Interviewer: The target is a CpXC domain-containing protein from Bacteroidota: MENHFICPHCRGHLKVGDYIIFKIRNQEREKGLLLLHPEIGNYTSIKHPQFTIREGERIDFFCPLCMQSLDAAMDENLVHVTMIDAEDKAHDIYFSRIAGEKSTYQVSEEGIRATGEHSYRYTYFKMTDDMIRYLKT

The starting minibinder is: NEEREKIAEKLLKVFEELMERFKRYYKRYGGSDDFKEEFKEILKELKDMIKALLKNGYEENFF

Predicted complex (target, then binder):
């Protein structure tokens, strides 16, 4: 039932209580914390009320344990974390670092699941999923 | 309001758990002074966030 979220670099656990915790930086280079809901497709967040995030702003995400950037290597607009599901299977999770862009991808050896109303914007995940399915045949 | 107190209570639990997690991470990874200062900053930011939410109220946010 519970998913675990870990940093792809240090393998530290990012879920604390009911939230996934990130260190962030906005375009004004102000540093802060962003707490996200662990349910995939739920974009509810908590931050300091005085911390400014504007819709469409690209936010920098960092692991709060090892301080390394969580930018996805494949796309400058995505964040990368690892998820271990309730059946102990690993997924690469990519979600948009663009505020208000609801795009999340779960990637595993079995394929890719896209969630969010803006998930159509990252079409290379469909190409990758097609390749995975082809190689399994 | 009652919503702000409910959220603040959850964040206080996060603060306590995060402090324990920082202690374990710090011990496991060699105890660098740089990590120690970063962890202190994160805990201070969380504390300031809790205080601000209690003072100004809670408004639902989406990323």
């Amino acid at each position: 039932m519970e998913n675990h979220f870990i940093c792809p670099h240090c393998r530290g656990h990012l879920k604390v209580g009911d939230y996934i915790i990130f260190k962030i930086r906005n375009q004004e280079r102000e540093k802060g914390l962003l707490l996200l809901h662990p349910e995939i497709g739920n974009y509810t967040s908590i931050k300091h009320p005085q911390f400014t995030i504007r819709e469409g702003e690209r936010i920098d995400f960092f692991c709060p344990l090892c301080m390394q950037s969580l930018d996805a290597a494949m796309d400058e607009n995505l964040v990368h974390v690892t998820m271990i599901d309730a059946e102990d299977k690993a997924h690469d999770i990519y979600f948009s670092r663009i505020a208000g862009e609801k795009s999340t991808y779960q990637v595993s050896e079995e394929g890719i699941r896209a969630t969010g109303e803006h998930s159509y914007r990252y079409t290379y995940f469909k190409m990758t999923d097609d390749m995975i399915r082809y190689l399994k045949t | 309001n009652e919503e702000r107190e409910k959220i603040a209570e959850k964040l206080l639990k996060v603060f306590e758990e995060l402090m324990e997690r920082f202690k374990r991470y710090y011990k496991r990874y060699g105890g660098s002074d740089d990590f120690k200062e970063e962890f202190k900053e994160i805990l201070k930011e969380l504390k300031d966030m809790i205080k601000a939410l209690l003072k100004n109220g809670y408004e639902e946010n989406f990323f």

Designer: All the structures and binding changes here are computed, not measured in a laboratory.

Interviewer: What happens with asparagine in place of the binder's Phe22?

Designer: The mutant is predicted to bind far more weakly. Phe22, in the first helix, rests against the target's Leu65, while asparagine finds no lasting partner. The binder's Tyr25 also loses Leu65, although its Phe35 picks that residue up. A small polar amide is probably a poor cover for a leucine.

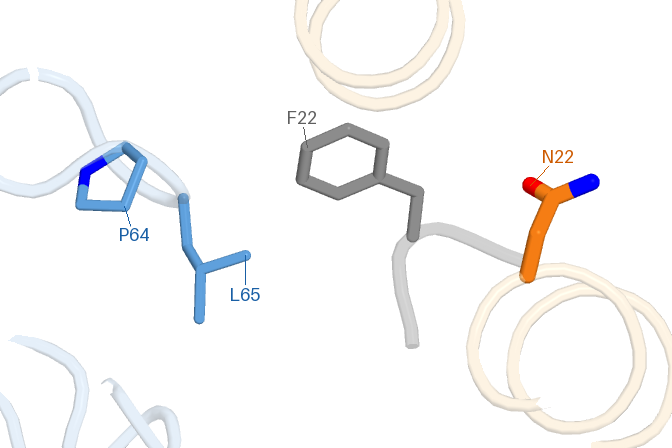
Asparagine in place of Phe22, near target Pro64 and Leu65, with the old side chain gray, the new one orange and target residues blue. These views use one predicted model apiece and draw its polar contacts as dashes; the text goes by what most predictions agree on, which may be fewer bonds.

Interviewer: What about aspartate in place of Glu17, proline in place of Phe35 and tryptophan in place of Phe62, together?

Designer: Predicted affinity decreases sharply. Asp17 keeps glutamate's contacts with target Val16 and Gly17. Pro35 gives up phenylalanine's hold on target Cys66 and Met67, and Trp62, in the binder's tail, keeps target Thr44 but loses Tyr43. Proline is a natural suspect, since it can also distort the second helix, but its effect isn't isolated.

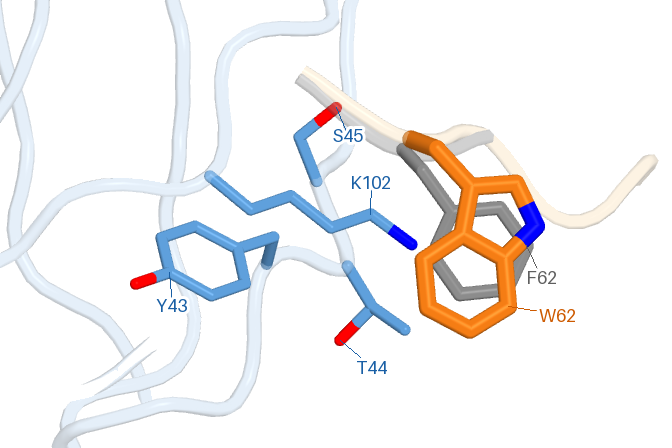
Tryptophan in place of Phe62, with target Tyr43, Thr44, Ser45 and Lys102.

Interviewer: And isoleucine in place of both Glu17 and Met49, with asparagine in place of Phe62?

Designer: This mutant is predicted to bind more tightly, and becomes the best design so far. Ile17 loses the hydrogen bond to the target's Gly17 backbone but offers Val16 a nonpolar neighbor. Ile49, in the second helix, keeps methionine's contacts with target Lys47 and His48 and adds Leu33, which the binder's Leu46 now meets too. Asn62 stays against target Tyr43 and hydrogen-bonds to the Thr44 backbone. Any of the three could be responsible, and all are carried forward.

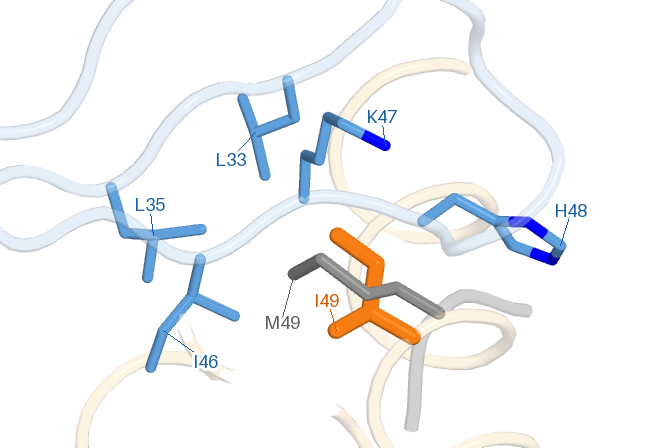
Isoleucine in place of Met49, with target Leu33, Leu35, Ile46, Lys47 and His48.

Interviewer: Building on that, what does alanine in place of Val14 do?

Designer: Predicted affinity is essentially unchanged, so valine stays. From the first helix it reaches target Val16 and Tyr19, whereas alanine reaches only Val16. The extra bulk seems to matter little here.

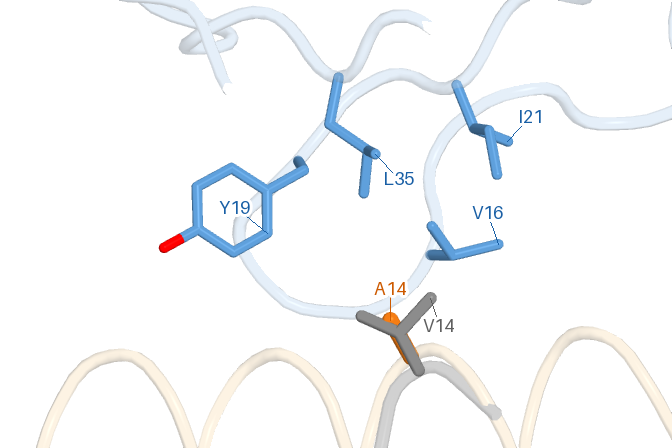
Alanine in place of Val14, with target Val16, Tyr19, Ile21 and Leu35.

Interviewer: How does aspartate in place of Ile42 fare?

Designer: It is predicted to bind much more weakly than the best design so far. Ile42, midway along the second helix, sits against target Leu33 and Pro64, and aspartate holds neither. The binder's Lys10 also loses its salt bridge to target Asp18. Burying a charge between nonpolar side chains is costly, which likely explains the drop.

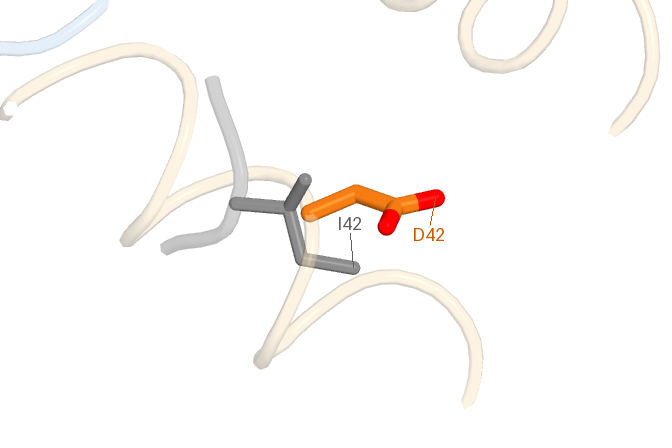
Aspartate in place of Ile42, with the old binder laid onto the new pose and no target residue close enough to draw.

Interviewer: What about leucine in place of Ile49?

Designer: Predicted affinity decreases. Leucine keeps target Lys47 and His48 but trades Leu33 for Ile46, and the binder's Leu46 loses Leu33 as well. The two side chains are the same size, so shape probably matters: isoleucine branches closer to the backbone, which may suit the space beside Leu33.

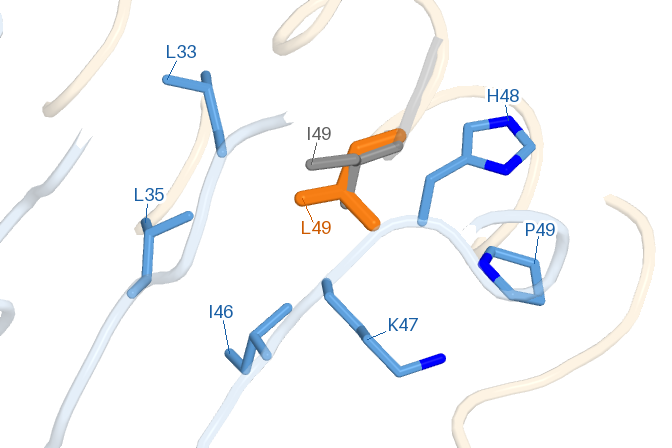
Leucine in place of Ile49, with target Leu33, Ile46, Lys47 and His48.

Interviewer: Suppose there is phenylalanine in place of Tyr29.

Designer: Binding is predicted to stay about the same, and tyrosine is kept. At the end of the first helix, it only grazes target Cys10, and phenylalanine only grazes Leu65. The hydroxyl appears to contribute little in this design.

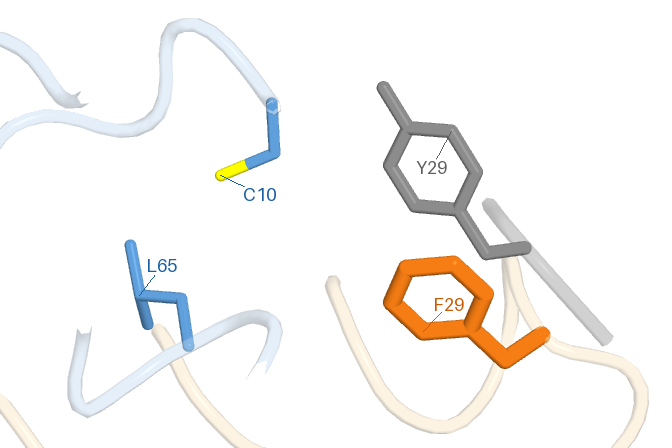
Phenylalanine in place of Tyr29, with target Cys10 and Leu65.

Interviewer: And tryptophan in place of Tyr58?

Designer: Predicted affinity holds level, so the substitution isn't adopted. Tyr58, in the tail, leans on target Ile46. The larger ring adds Pro49, but the binder's Ile49 loses target Leu33, and the two changes may cancel.

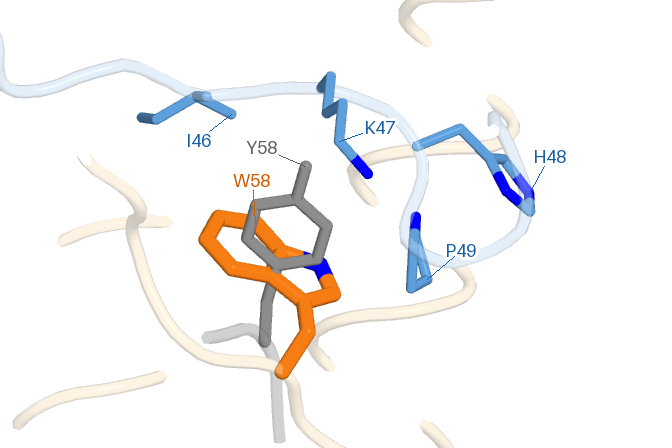
Tryptophan in place of Tyr58, with target Ile46, Lys47, His48 and Pro49.

Interviewer: What comes of glutamate in place of Asn62?

Designer: A large decrease in predicted affinity. Glutamate still touches target Tyr43 and gains a salt bridge to Lys102, but loses the hydrogen bond to the Thr44 backbone. An exposed salt bridge may be poor compensation for leaving Thr44, which phenylalanine, tryptophan and asparagine all contact from this position.

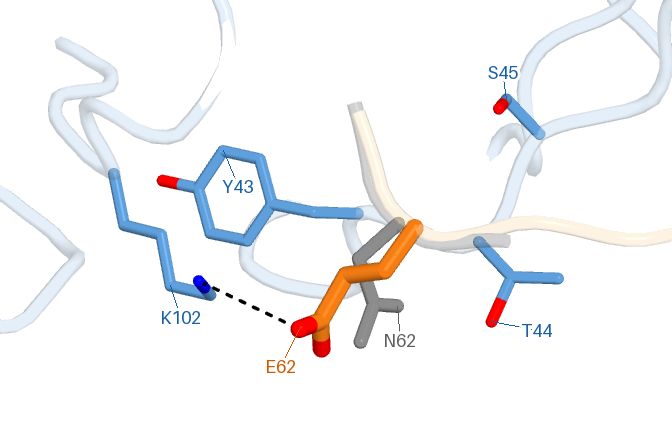
Glutamate in place of Asn62, with target Tyr43, Thr44, Ser45 and Lys102.

Interviewer: How about isoleucine in place of Tyr58?

Designer: This mutant is predicted to bind about as tightly as the best design so far, which stands. Isoleucine merely brushes target Ile46, where tyrosine makes a fuller contact, so an aromatic ring seems dispensable here.

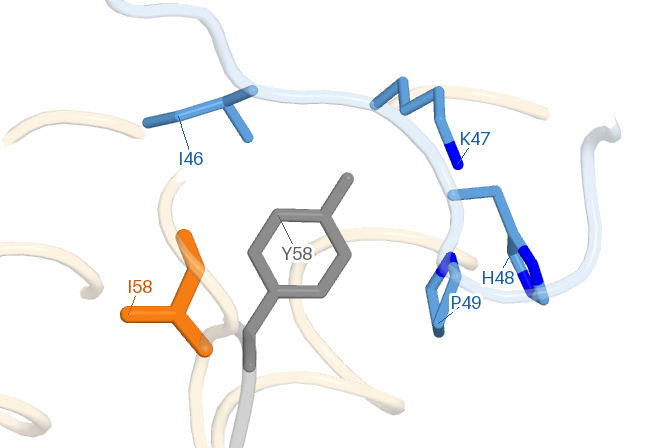
Isoleucine in place of Tyr58, with target Ile46, Lys47, His48 and Pro49.

Interviewer: What does valine in place of Glu45 do?

Designer: Predicted affinity decreases steeply, and the binder can no longer be placed reliably on the target. Glu45, in the second helix, lies against target Leu33. Valine is shorter, uncharged and less comfortable in a helix, any of which could matter, but there are no trustworthy new contacts to settle it.

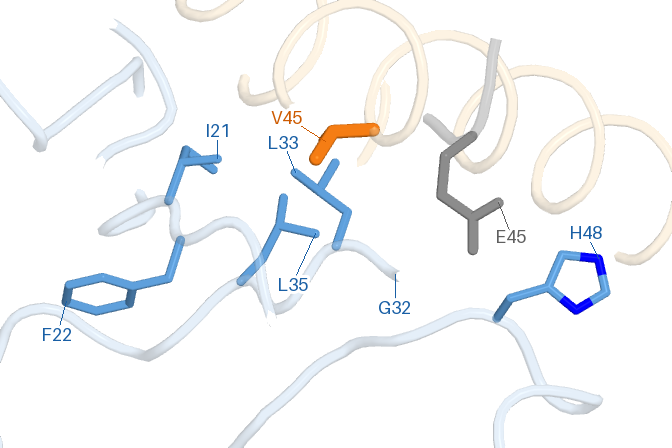
Valine in place of Glu45, laid onto the earlier design's pose, with target Ile21, Leu33, Leu35 and His48.

Interviewer: And phenylalanine in place of Leu18?

Designer: Binding is predicted to be far weaker. Leucine, in the first helix, touches target Val16. Phenylalanine reaches Pro64 and Leu65 as well, but the binder's Phe22 loses Leu65. The ring may be crowding out a useful neighbor, and that same contact disappears with asparagine in place of Phe22.

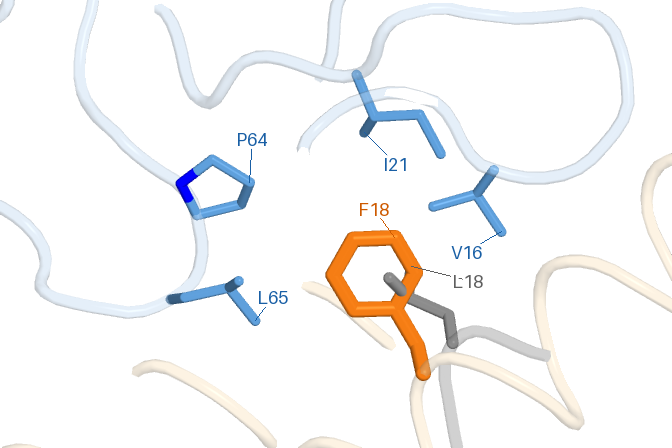
Phenylalanine in place of Leu18, with target Val16, Ile21, Pro64 and Leu65.

Interviewer: Take lysine in place of Leu18, methionine in place of Leu46 and glutamate in place of Tyr58.

Designer: Together they are predicted to bind much more weakly, with no dependable arrangement of the complex. The original residues meet target Val16, Leu33 and Ile46, respectively. Two of those nonpolar partners would now face a charge, a plausible cause, though the substitutions can't be judged separately.

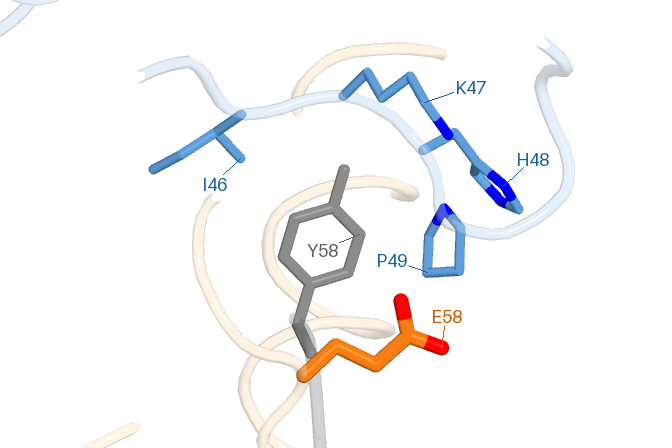
Glutamate in place of Tyr58, with target Ile46, Lys47, His48 and Pro49.

Interviewer: What about arginine in place of Lys10, isoleucine in place of Leu11 and proline in place of Phe63?

Designer: Predicted affinity decreases greatly. Arg10 preserves the salt bridge to target Asp18, and Ile11 keeps target Ile46 while swapping Tyr19 for Leu35. The biggest contact change is at the tip of the tail. Phe63 fills a target pocket lined by Leu34, Ile53, Ile59, Phe61, Arg97, Ile98 and Ala99, and its backbone hydrogen-bonds to that of target Tyr43. Proline, with no aromatic ring or backbone NH, keeps none of this. That is the likeliest cause, though it isn't tested alone.

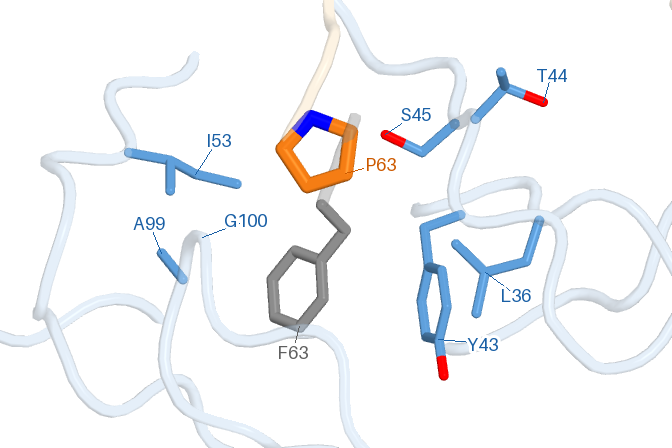
Proline in place of Phe63, with target Leu36, Tyr43, Ile53 and Ala99.

Interviewer: And valine in place of both Arg21 and Glu45, with serine in place of Leu46?

Designer: The mutant is predicted to bind far more weakly, and its position on the target is uncertain. Beforehand, Arg21 hydrogen-bonds to the backbone of target His13 and Lys15, while Glu45 and Leu46 touch target Leu33. Valine in place of Glu45 causes a large predicted loss by itself, so this says little about the other two substitutions.

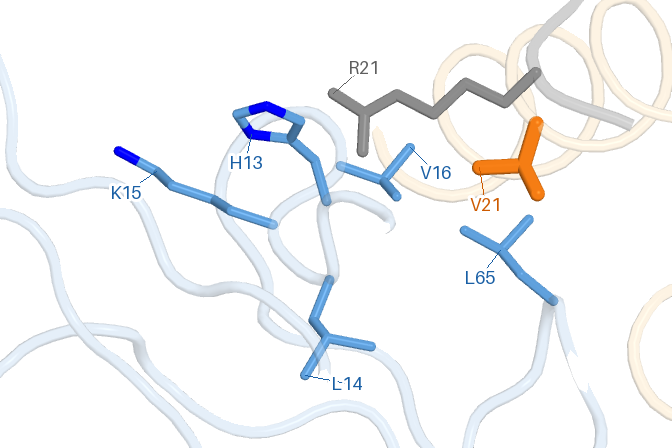
Valine in place of Arg21, laid onto the earlier design's pose, with target His13, Lys15, Val16 and Leu65.

Interviewer: How do threonine in place of Tyr25, lysine in place of Arg28 and aspartate in place of Asn61 fare?

Designer: Predicted affinity decreases heavily, and no convincing complex emerges. Tyr25 covers target Cys10, Leu65 and Cys66, a span threonine is probably too short for. Arg28 has no regular partner on the target, and Asn61 pairs backbone to backbone with target Ser45. The loss can't be assigned to any one substitution.

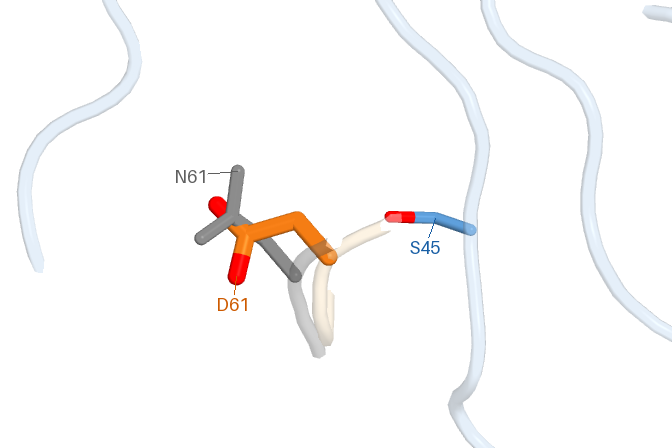
Aspartate in place of Asn61, with target Ser45.

Interviewer: What happens with leucine in place of Arg21?

Designer: Predicted affinity increases, making this the best design so far. Leucine gives up arginine's hydrogen bonds to target His13 and Lys15 and settles against Leu65. The binder's Tyr29 now touches that leucine too and hydrogen-bonds to its backbone, while its Glu45 gains target His48. Enclosing Leu65 more fully seems to be worth more than the bonds from a long, flexible side chain.

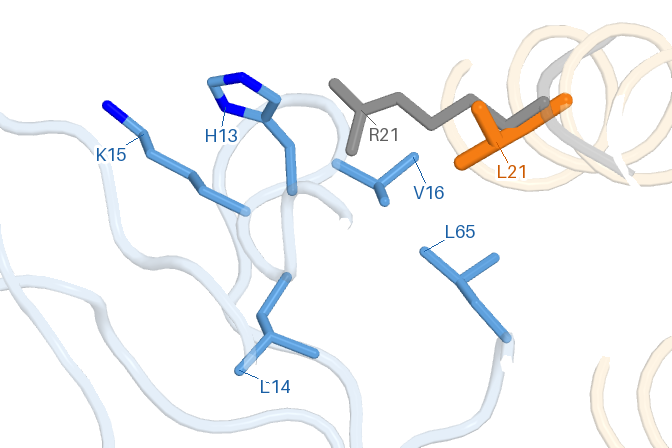
Leucine in place of Arg21, with target His13, Lys15, Val16 and Leu65.

Interviewer: With Leu21 kept, what does histidine in place of Phe39 do?

Designer: It is predicted to bind more weakly. Phe39, in the second helix, lies against target Leu65 and Met67. Histidine instead hydrogen-bonds to the backbone of target Pro64 and Leu65, and the binder's Leu21 and Tyr29 both lose Leu65. Here too, nonpolar cover appears more valuable than added hydrogen bonds.

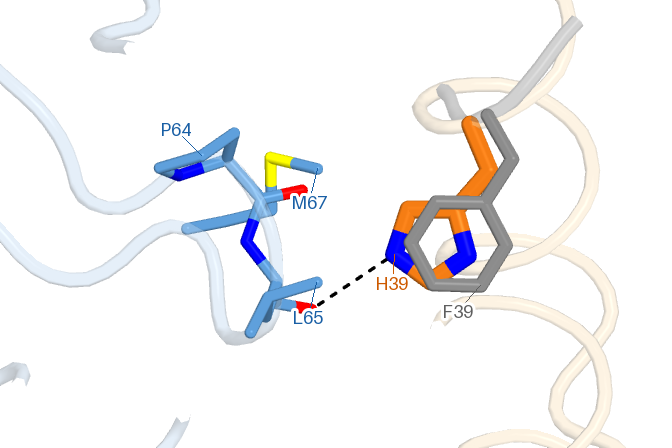
Histidine in place of Phe39, with target Pro64, Leu65 and Met67.

Interviewer: And glutamate in place of Gly57?

Designer: Binding is predicted to be much weaker, with no reliable placement of the binder. Gly57 makes no consistent contact with the target, so contacts don't explain this. It sits where the second helix gives way to the tail, and may allow a turn that other residues make less easily.

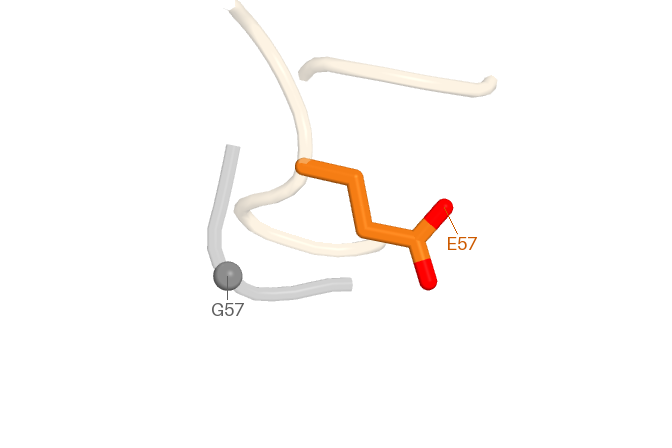
Glutamate in place of Gly57, laid onto the earlier design's pose, with no target residue close enough to draw.

Interviewer: Which design is best overall?

Designer: The one with isoleucine in place of Glu17 and Met49, leucine in place of Arg21 and asparagine in place of Phe62. It is predicted to bind more tightly than the starting design, and its interface is modelled with confidence. Its sequence is: NEEREKIAEKLLKVFEILMELFKRYYKRYGGSDDFKEEFKEILKELKDIIKALLKNGYEENNF

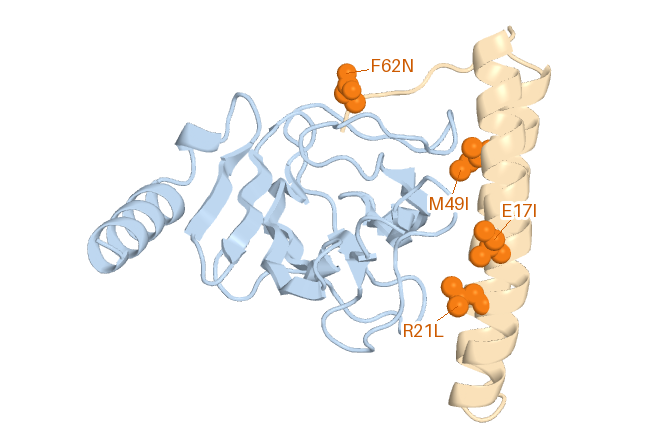
The whole final complex, with the target pale blue, the binder pale orange and the side chains that differ from the start as orange spheres.

Interviewer: What does this target want from a binder?

Designer: The predictions favor nonpolar cover around the target's Pro64, Leu65 and Met67, supplied by the binder's Leu21, Phe22, Phe39 and Ile42, with Tyr25 and Phe35 probably helping. Along the helices, they prefer leucine to phenylalanine at 18, glutamate to valine at 45 and isoleucine to leucine at 49. In the tail, they favor glycine at 57, asparagine over glutamate at 62 and, on less direct evidence, phenylalanine at 63 to fill the target's pocket.

Binder positions 14, 29 and 58 tolerate the nonpolar substitutions tried. The predictions argue against polar or charged side chains at 22, 39 and 42, against bulk that displaces a neighbor, and against assuming that a new hydrogen bond or salt bridge repays the contacts it costs.